The target is a DUF3806 domain-containing protein from Xanthomonadaceae, a family of bacteria, and the sequence shown may be only one domain of it. The binder is a 67-residue minibinder built mostly from helices. Its site is a largely helical surface that mixes greasy, aromatic patches with charged residues, plus a short loop. All structures here come from a structure prediction model, and so does every reported effect: nothing has been measured.

Target sequence: MAENFTEDRRIQEIAEAYSMDAIDFARDHFKLELDWRDGSVAHIETMLSVFHDQLAKAEPSDEQIFGFAKMFGSYVGEVFRRNHGATWGLVKLGGESFPGLQASDSSGLFCPWERTRRRILNGSQDNVWDYYQALVTRDGGNGAAPTSITPMMQKKSWWDRLRGV

Starting binder: MTEEEISFFEILSIFFDGDALKEFLKLIKELKKAGEEEEEIILEKLREILKKHPGSLSFRARLFLEQ

The two are predicted to dock like this:
Amino acid sequence: MAENFTEDRRIQEIAEAYSMDAIDFARDHFKLELDWRDGSVAHIETMLSVFHDQLAKAEPSDEQIFGFAKMFGSYVGEVFRRNHGATWGLVKLGGESFPGLQASDSSGLFCPWERTRRRILNGSQDNVWDYYQALVTRDGGNGAAPTSITPMMQKKSWWDRLRGV
Amino acid sequence: MTEEEISFFEILSIFFDGDALKEFLKLIKELKKAGEEEEEIILEKLREILKKHPGSLSFRARLFLEQ
């Protein structure tokens, strides 16, 4: 039977592009080097903590927040894929599909775009470096899901949000 | 305002170009000089520009997706 995961090479190409944007962003705005090693995910967490702390004053739009989430989450997913093995695709959760990965060794599913979005919105309870370390220890997390399931009539798919700006 | 708070608005300017960017940077310059009463007025103007221009953060990925 089909798994709750469908491989999609187009998502990998997008994630690779976002990862390059994340590297440029970290260098240009934070003087941080993202070097594709596991430890660099701690730098992602540092940047996400700044974004969280500034939300109330700056009030960026949901689209702007999602843009950062895709950029940072793509880098996190790519670090895992490159160092530990995974495949990008669509992860099915609660009747919806989300861009994410399946770990090669454990077949575990995880959604780093959604995790980084939650980190920005909710704060340190959704720490991304802790999450990443747990994924590595288990060879991929299982059931990394969105914080909530919203009504279908009022939700856009993650694909629609990716294409829309 | 702290230097970190002002720096964060400079980071957010990456969503804009053209006249919107010029206005946004001008407001940031004014914010650096502002007294406490002026700060909130300027912050609201910055927030309005952010809302009007949700934009695309990721230039490489956006160009790829739109092909």

On the target, the greasy part of the site includes Ile14, Phe25, Phe30, Val50, Phe51 and Phe68. Asp21 and Asp24 supply negative charge on one side. On another, Lys57 and Ala58 lead into a loop of Glu59, Pro60 and Ser61, followed by Glu63 and Gln64. The binder meets this surface with helix 1, helix 3, helix 4 and the loops near them.

Each trial changes one or two binder residues and is compared with the parent, the best design so far.

Trial 1: S7W + E39Q

Ser7 sits on the binder's helix 1 and Glu39 on helix 3. Neither has a lasting contact with the target. What happens when position 7 gets a large aromatic ring and position 39 loses its charge?

Result: The double change ranks better than the parent and becomes the new parent. Trp7 now rests against the target's Phe30, Trp158, Trp159 and Leu162, while Gln39 still touches nothing. A broad aromatic side chain probably suits this greasy patch, though the two changes were not tested apart.

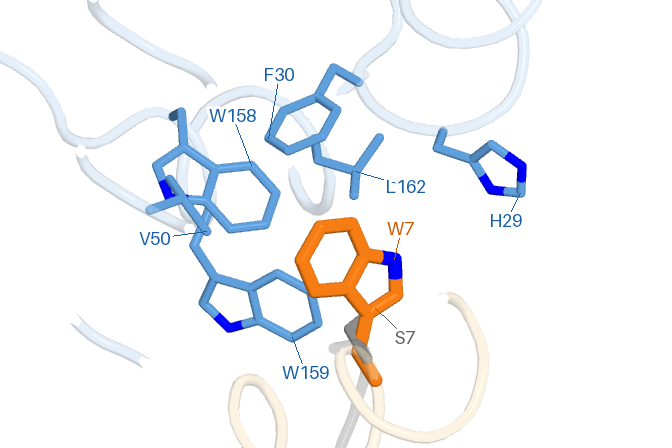
S7W in close-up, with the old side chain gray, the new one orange and the target's His29, Phe30, Val50, Trp158, Trp159 and Leu162 blue. The close-ups each come from a single predicted structure, whose polar contacts are dashed; the text follows the consensus of the predictions, so the two can differ.

Trial 2: A61V

Ala61, on the binder's helix 4, sits against the target's Tyr18, and its backbone hydrogen-bonds to Asp21. Does a slightly larger greasy side chain help here?

Result: Predicted binding is weaker, so Ala61 stays. Val61 keeps the contact with Tyr18, but the backbone hydrogen bond to Asp21 is no longer seen. Losing that polar contact may outweigh the little extra bulk.

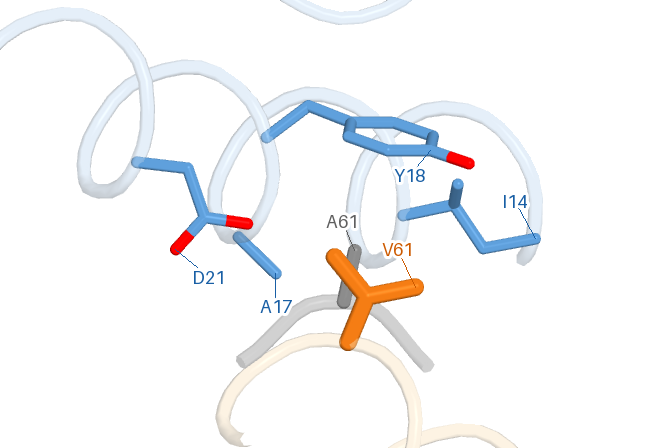
A61V beside the target's Ile14, Ala17, Tyr18 and Asp21.

Trial 3: G55V

Gly55 lies in the binder loop after helix 3 and makes only faint contact with the target's Glu63. Can a side chain at this position find something to hold?

Result: The variant comes out behind in the prediction, and the parent is unchanged. Val55 does reach Gln64, but nearby contacts disappear: the backbone hydrogen bond from the binder's His53 to Gln64, and Pro54's contact with Glu63. The added bulk may disturb the loop more than its own contact repays.

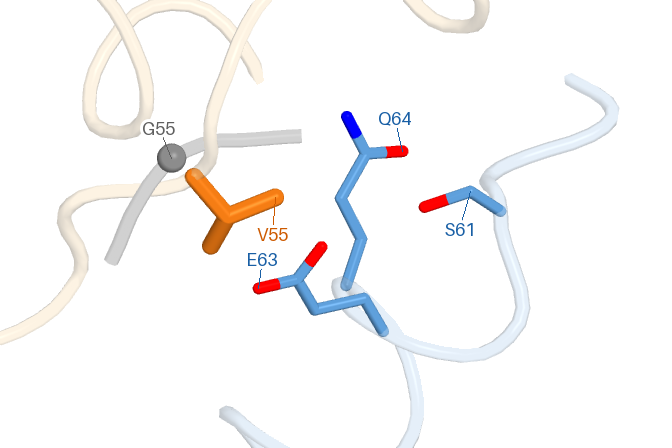
G55V beside the target's Ser61, Glu63 and Gln64.

Trial 4: I11Q + F15Q

Ile11, on helix 1, sits against the target's Phe25 and His29. Phe15, in the loop just after that helix, touches Gln64 and Phe68. Can polar glutamines replace both greasy side chains?

Result: The pair ranks far worse, and neither change is kept. The model no longer places the binder with confidence, so there are no new contacts to interpret. A likely reason is that polar side chains are poor partners for the target's phenylalanines, but the pair does not show which change costs more.

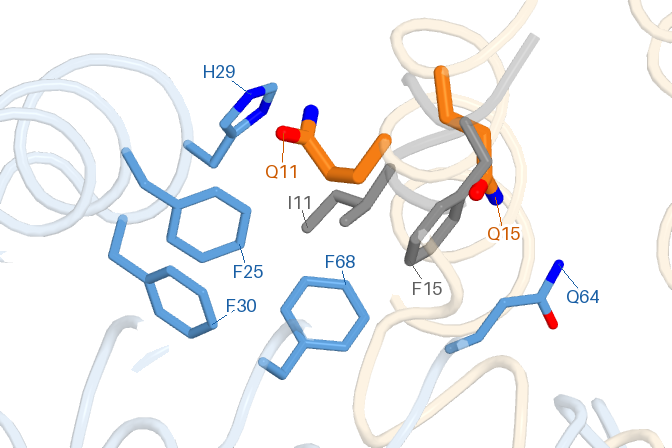
I11Q and F15Q, with the variant laid onto the earlier design's pose, near the target's Phe25, His29, Phe30, Gln64 and Phe68.

Trial 5: L50Q + G55V

Leu50, on helix 3, touches the target's Gln64 and hydrogen-bonds to it through its backbone. Gly55 still has its faint contact with Glu63. What if valine returns at position 55, this time with a polar glutamine at position 50?

Result: This pair comes out ahead in the prediction and is the new parent. The side chain of Gln50 hydrogen-bonds to the target backbone at Ala58 and Glu59 and still touches Gln64, while Val55 has only a slight contact with Glu63. Since G55V alone ranked worse against this same parent, the glutamine seems to make the difference when Val55 is present, probably because a polar side chain suits exposed backbone. L50Q was not tried alone.

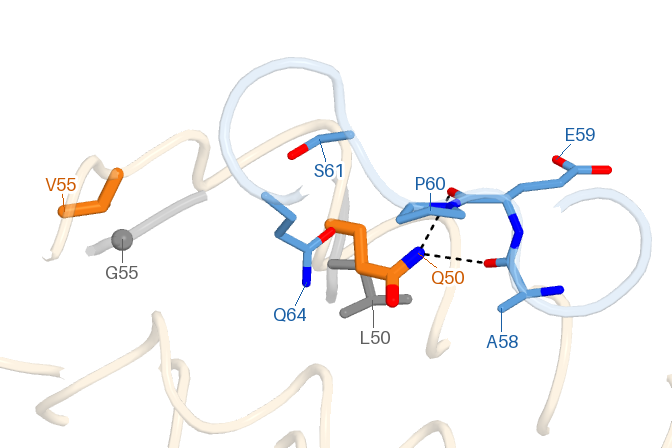
L50Q and G55V beside the target's Ala58, Glu59, Pro60, Ser61 and Gln64.

Trial 6: Q50T + S58Y

Gln50 now holds the target backbone at Ala58 and Glu59 and touches Gln64. Ser58, in the loop before helix 4, sits against Tyr18. Would a shorter polar residue at 50 and a large aromatic one at 58 do as well?

Result: Predicted binding is far weaker, and the parent stands. The binder has no reliable placement, so the fate of each contact cannot be read. Threonine is shorter than glutamine and tyrosine much bulkier than serine, and either could be the problem.

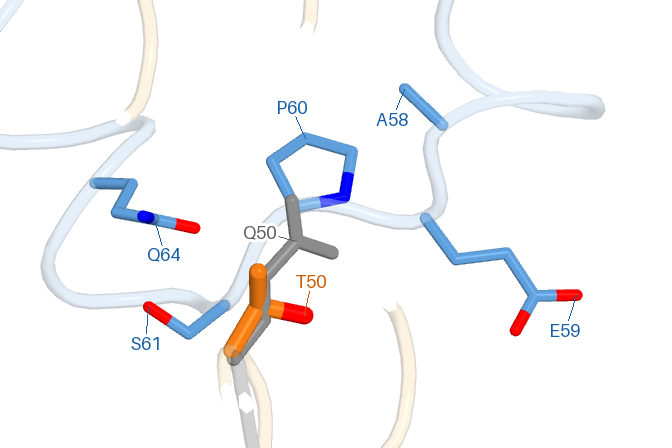
Q50T beside the target's Ala58, Glu59, Pro60, Ser61 and Gln64.

Trial 7: L57P + A61V

In the current parent, neither Leu57, in the loop before helix 4, nor Ala61, on that helix, has a lasting contact with the target. What does valine do at 61 in this new setting, alongside a proline at 57?

Result: The design ranks better, and both changes are carried forward. Val61 now sits against Ala17 and Tyr18, a reasonable match for a small greasy side chain, while Pro57 touches nothing. A61V ranked worse alone in an earlier parent, but other residues have changed since, so neither the proline nor the valine can be given the credit.

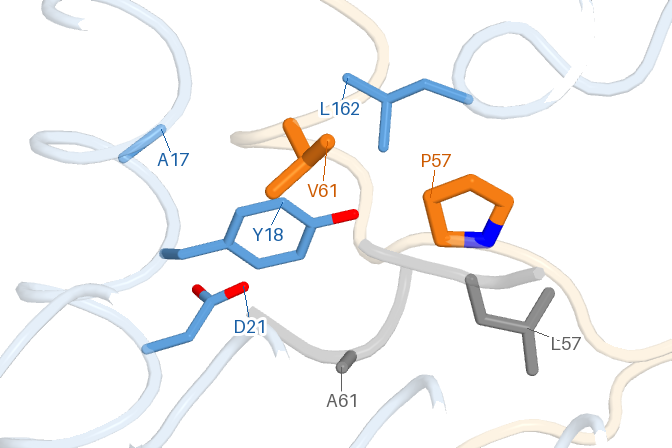
L57P and A61V, with the old binder laid onto the new pose, near the target's Ala17, Tyr18, Asp21 and Leu162.

Trial 8: W7V + V61W

Trp7 touches the target's Phe30 and Val50, and Val61 touches Ala17 and Tyr18. Can the large and small side chains trade places between helix 1 and helix 4?

Result: The swap falls far behind in the prediction and is dropped. The whole pose shifts: Val7 meets Trp159, and Trp61 ends up against Lys70. The tryptophan may simply be too large for the space Val61 occupied, but the shift blurs the share of each change.

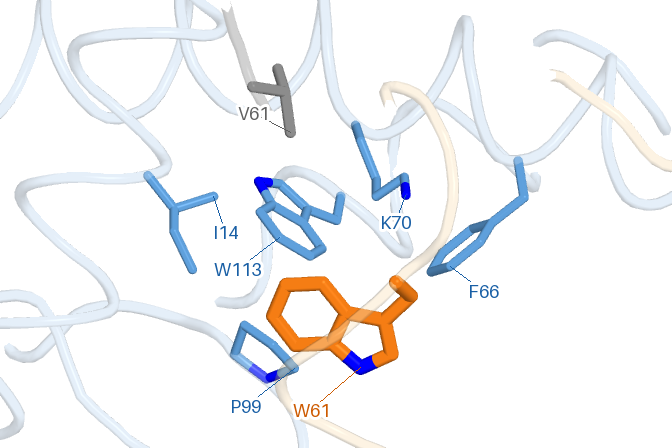
V61W, with the old binder laid onto the new pose, near the target's Ile14, Phe66, Lys70, Pro99 and Trp113.

Trial 9: R47K

Arg47, on helix 3, forms a salt bridge with the target's Glu59, and its side chain hydrogen-bonds to the backbone of Lys57. Is the positive charge enough without the arginine?

Result: The two designs rank about the same, so the parent keeps its arginine. Lys47 retains the salt bridge and the contact with Glu59 but loses the hydrogen bond to Lys57. The shared positive charge is probably what matters most here.

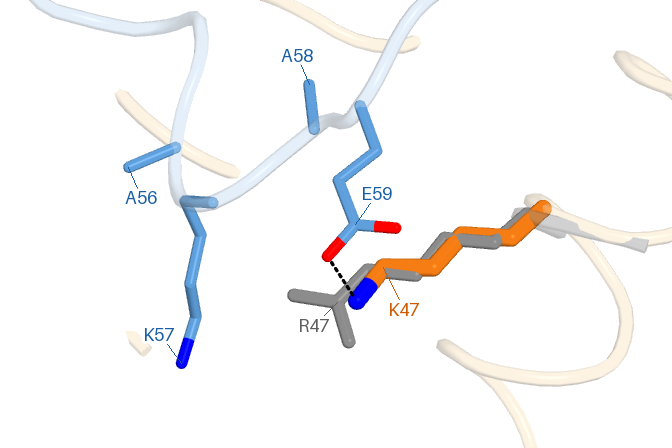
R47K beside the target's Ala56, Lys57, Ala58 and Glu59.

Trial 10: V55E + F64W

Val55 touches the target's Glu63 and Gln64, with a backbone hydrogen bond to Glu63. Phe64, on helix 4, sits against Glu13, Ile14 and Ala17. What follows from a negative charge at 55 and a larger ring at 64?

Result: Predicted binding drops by a large margin, and neither change is kept. Glu55 loses all its lasting contacts, while Trp64 holds Glu13 and Ile14 and swaps Ala17 for Arg10. Repulsion between Glu55 and the target's Glu63 is a plausible factor, but the trial cannot separate it from the effect of the tryptophan.

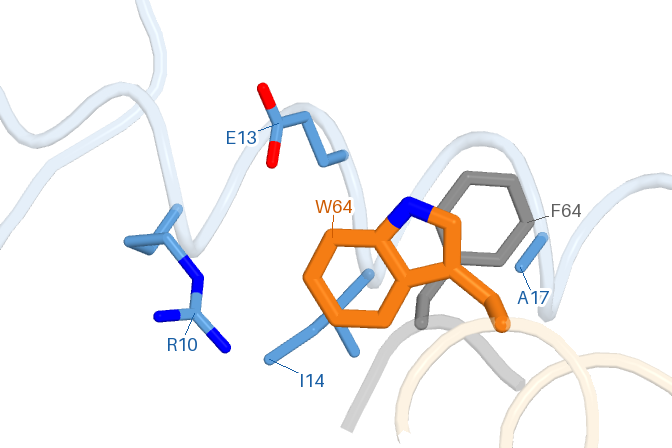
F64W beside the target's Arg10, Glu13, Ile14 and Ala17.

Trial 11: I14T

Ile14, near the end of helix 1, lies against the target's Phe25 and Phe68. Can a smaller, partly polar side chain stand in for it?

Result: The variant ranks worse, and isoleucine stays. Thr14 loses both phenylalanines and keeps only a faint contact with His29. As a single change it gives a clear reading: the position likely needs greasy bulk.

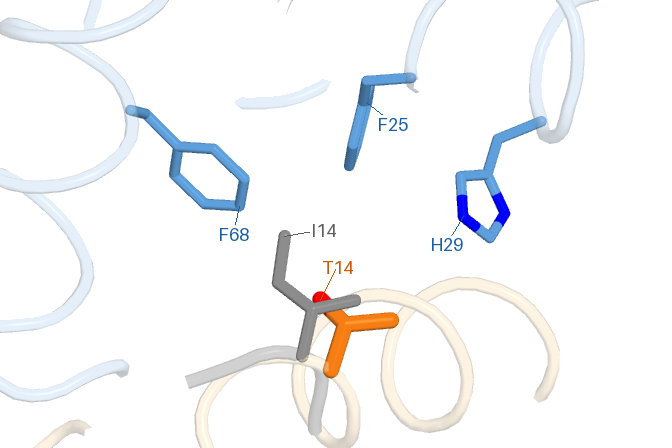
I14T beside the target's Phe25, His29 and Phe68.

Trial 12: Q50R + P57I

Gln50 hydrogen-bonds to the target backbone at Ala58 and Glu59 and touches Gln64. Pro57 has no lasting contact. Does a longer, charged side chain at 50 work with isoleucine at 57?

Result: The pair ends up far behind the parent in the prediction and is not kept. Arg50 still bonds to the backbone of Glu59 but loses Ala58 and Gln64, and Ile57 touches nothing. The thinner set of contacts at 50 may contribute, though a share for the lost proline cannot be excluded.

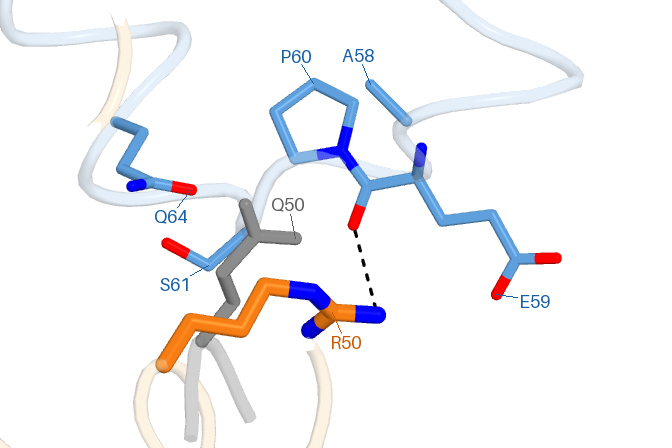
Q50R beside the target's Ala58, Glu59, Pro60, Ser61 and Gln64.

Trial 13: V55L + R60F

Val55 holds Glu63 and Gln64 as before. Arg60, on helix 4, forms salt bridges with the target's Asp21 and Asp24, hydrogen-bonds to the backbone of Met20 and touches Ala17. Can two greasier side chains do these jobs?

Result: The design ranks far worse, and the parent remains. Leu55 still touches Glu63 and Gln64 but lacks the backbone hydrogen bond, Phe60 makes no lasting contact, and the pose shifts. Phenylalanine cannot answer the charge of two aspartates, which is a likely part of the loss, although the changes came together.

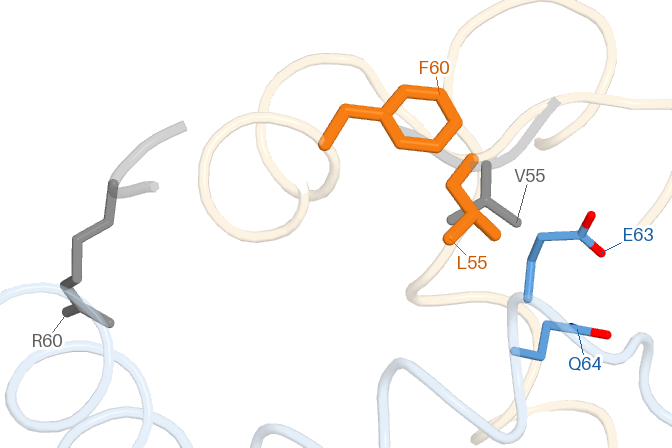
V55L and R60F, with the old binder laid onto the new pose, near the target's Glu63 and Gln64.

Trial 14: F64V

Phe64 sits against the target's Glu13, Ile14 and Ala17. What if this helix 4 position carries a much smaller greasy side chain?

Result: Valine comes out ahead in the prediction, and the design becomes the parent. Val64 keeps Glu13 and Ile14 but gives up Ala17. The contacts alone do not explain a gain. They suggest only that a full aromatic ring is not needed here.

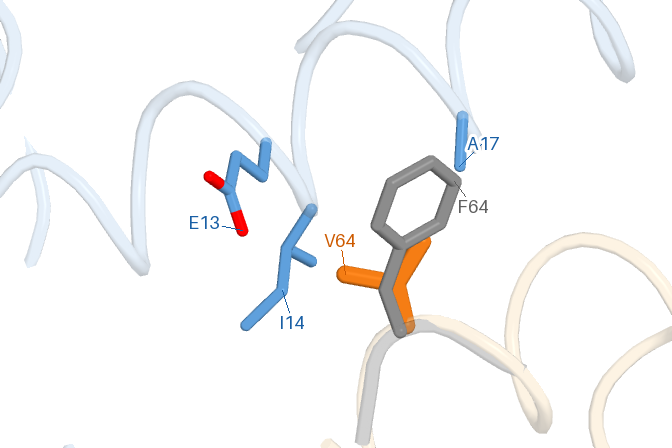
F64V beside the target's Glu13, Ile14 and Ala17.

Trial 15: F8Y + I14L

Phe8, on helix 1, touches the target's Phe51, Gln54 and Ala58, while Ile14 holds Phe25 and Phe68. Do close relatives of these two residues serve equally well?

Result: Predicted binding is weaker, and both originals stay. Tyr8 keeps all three contacts. Leu14 keeps Phe25 but trades Phe68 for His29. That lost contact may matter, yet the pair leaves the blame unsettled.

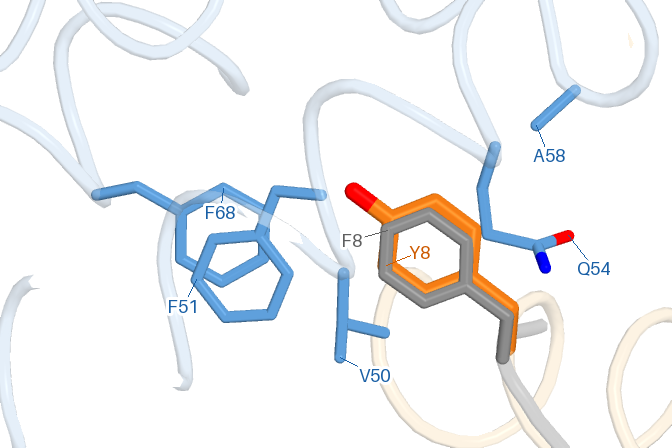
F8Y beside the target's Val50, Phe51, Gln54, Ala58 and Phe68.

Trial 16: F9Y

Phe9, next along helix 1, rests against the target's Ala58. Does adding a hydroxyl to the ring pay off?

Result: The variant ranks worse than the parent and is not kept. Tyr9 still touches Ala58 and even gains a side-chain hydrogen bond to the backbone of Lys57. The contacts give no clear reason for the loss. One possibility is that the polar hydroxyl costs more than its new bond returns.

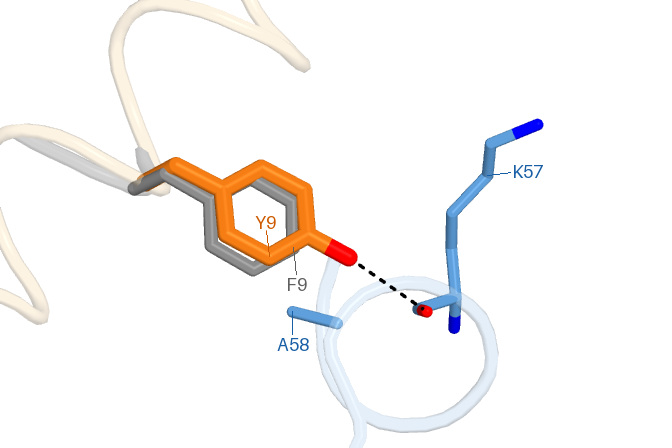
F9Y beside the target's Lys57 and Ala58.

The best design overall is the one from trial 14. It carries S7W, E39Q, L50Q, G55V, L57P, A61V and F64V, and it ranks far better than the start.

Final binder: MTEEEIWFFEILSIFFDGDALKEFLKLIKELKKAGEEEQEIILEKLREIQKKHPVSPSFRVRLVLEQ

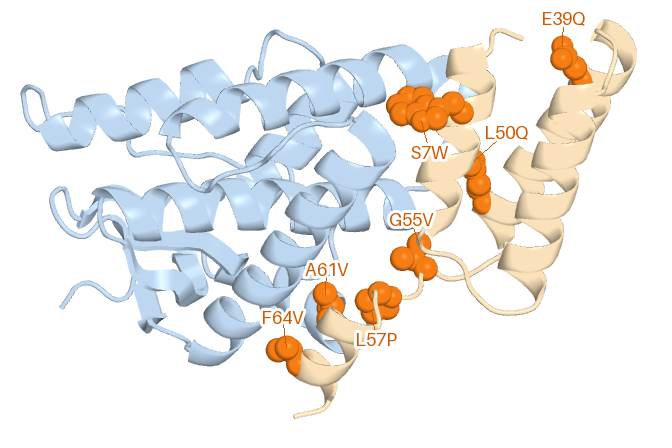
The whole final complex, with the target pale blue, the binder pale orange and the side chains that differ from the start shown as orange spheres.

What this target wants from a binder

The predictions favor a greasy helix 1. Ile14 is the best-supported case: threonine alone ranks worse there, and leucine does too, though alongside another change. Ile11 and Phe15 face the same phenylalanine-rich area, and replacing both with glutamine is very costly, so polar side chains look risky there. Phe9 is preferred over tyrosine. Trp7 arrives in an improved design and leaves in a much poorer one, but always with a partner change, so its value is likely and not isolated.

Near the loop, position 50 favors glutamine, which reaches the target backbone at Ala58 and Glu59. Threonine and arginine appear there only in pairs that rank far worse. Valine at 55 helps only in company with Gln50. Glutamate and leucine at 55 both appear in poor pairs, and a negative charge facing Glu63 is best avoided.

Charge matters at two more places. Position 47 wants a positive side chain for Glu59, and lysine ranks about level with arginine. Position 60 probably wants arginine for Asp21 and Asp24, though its loss was tested only in a pair.

On the rest of helix 4, modest greasy side chains do well. Valine beats phenylalanine at 64 on its own. Valine at 61 depends on its setting, and tryptophan at either position appears only in pairs that rank far worse. Pro57 and Gln39 touch nothing, so what they contribute remains open.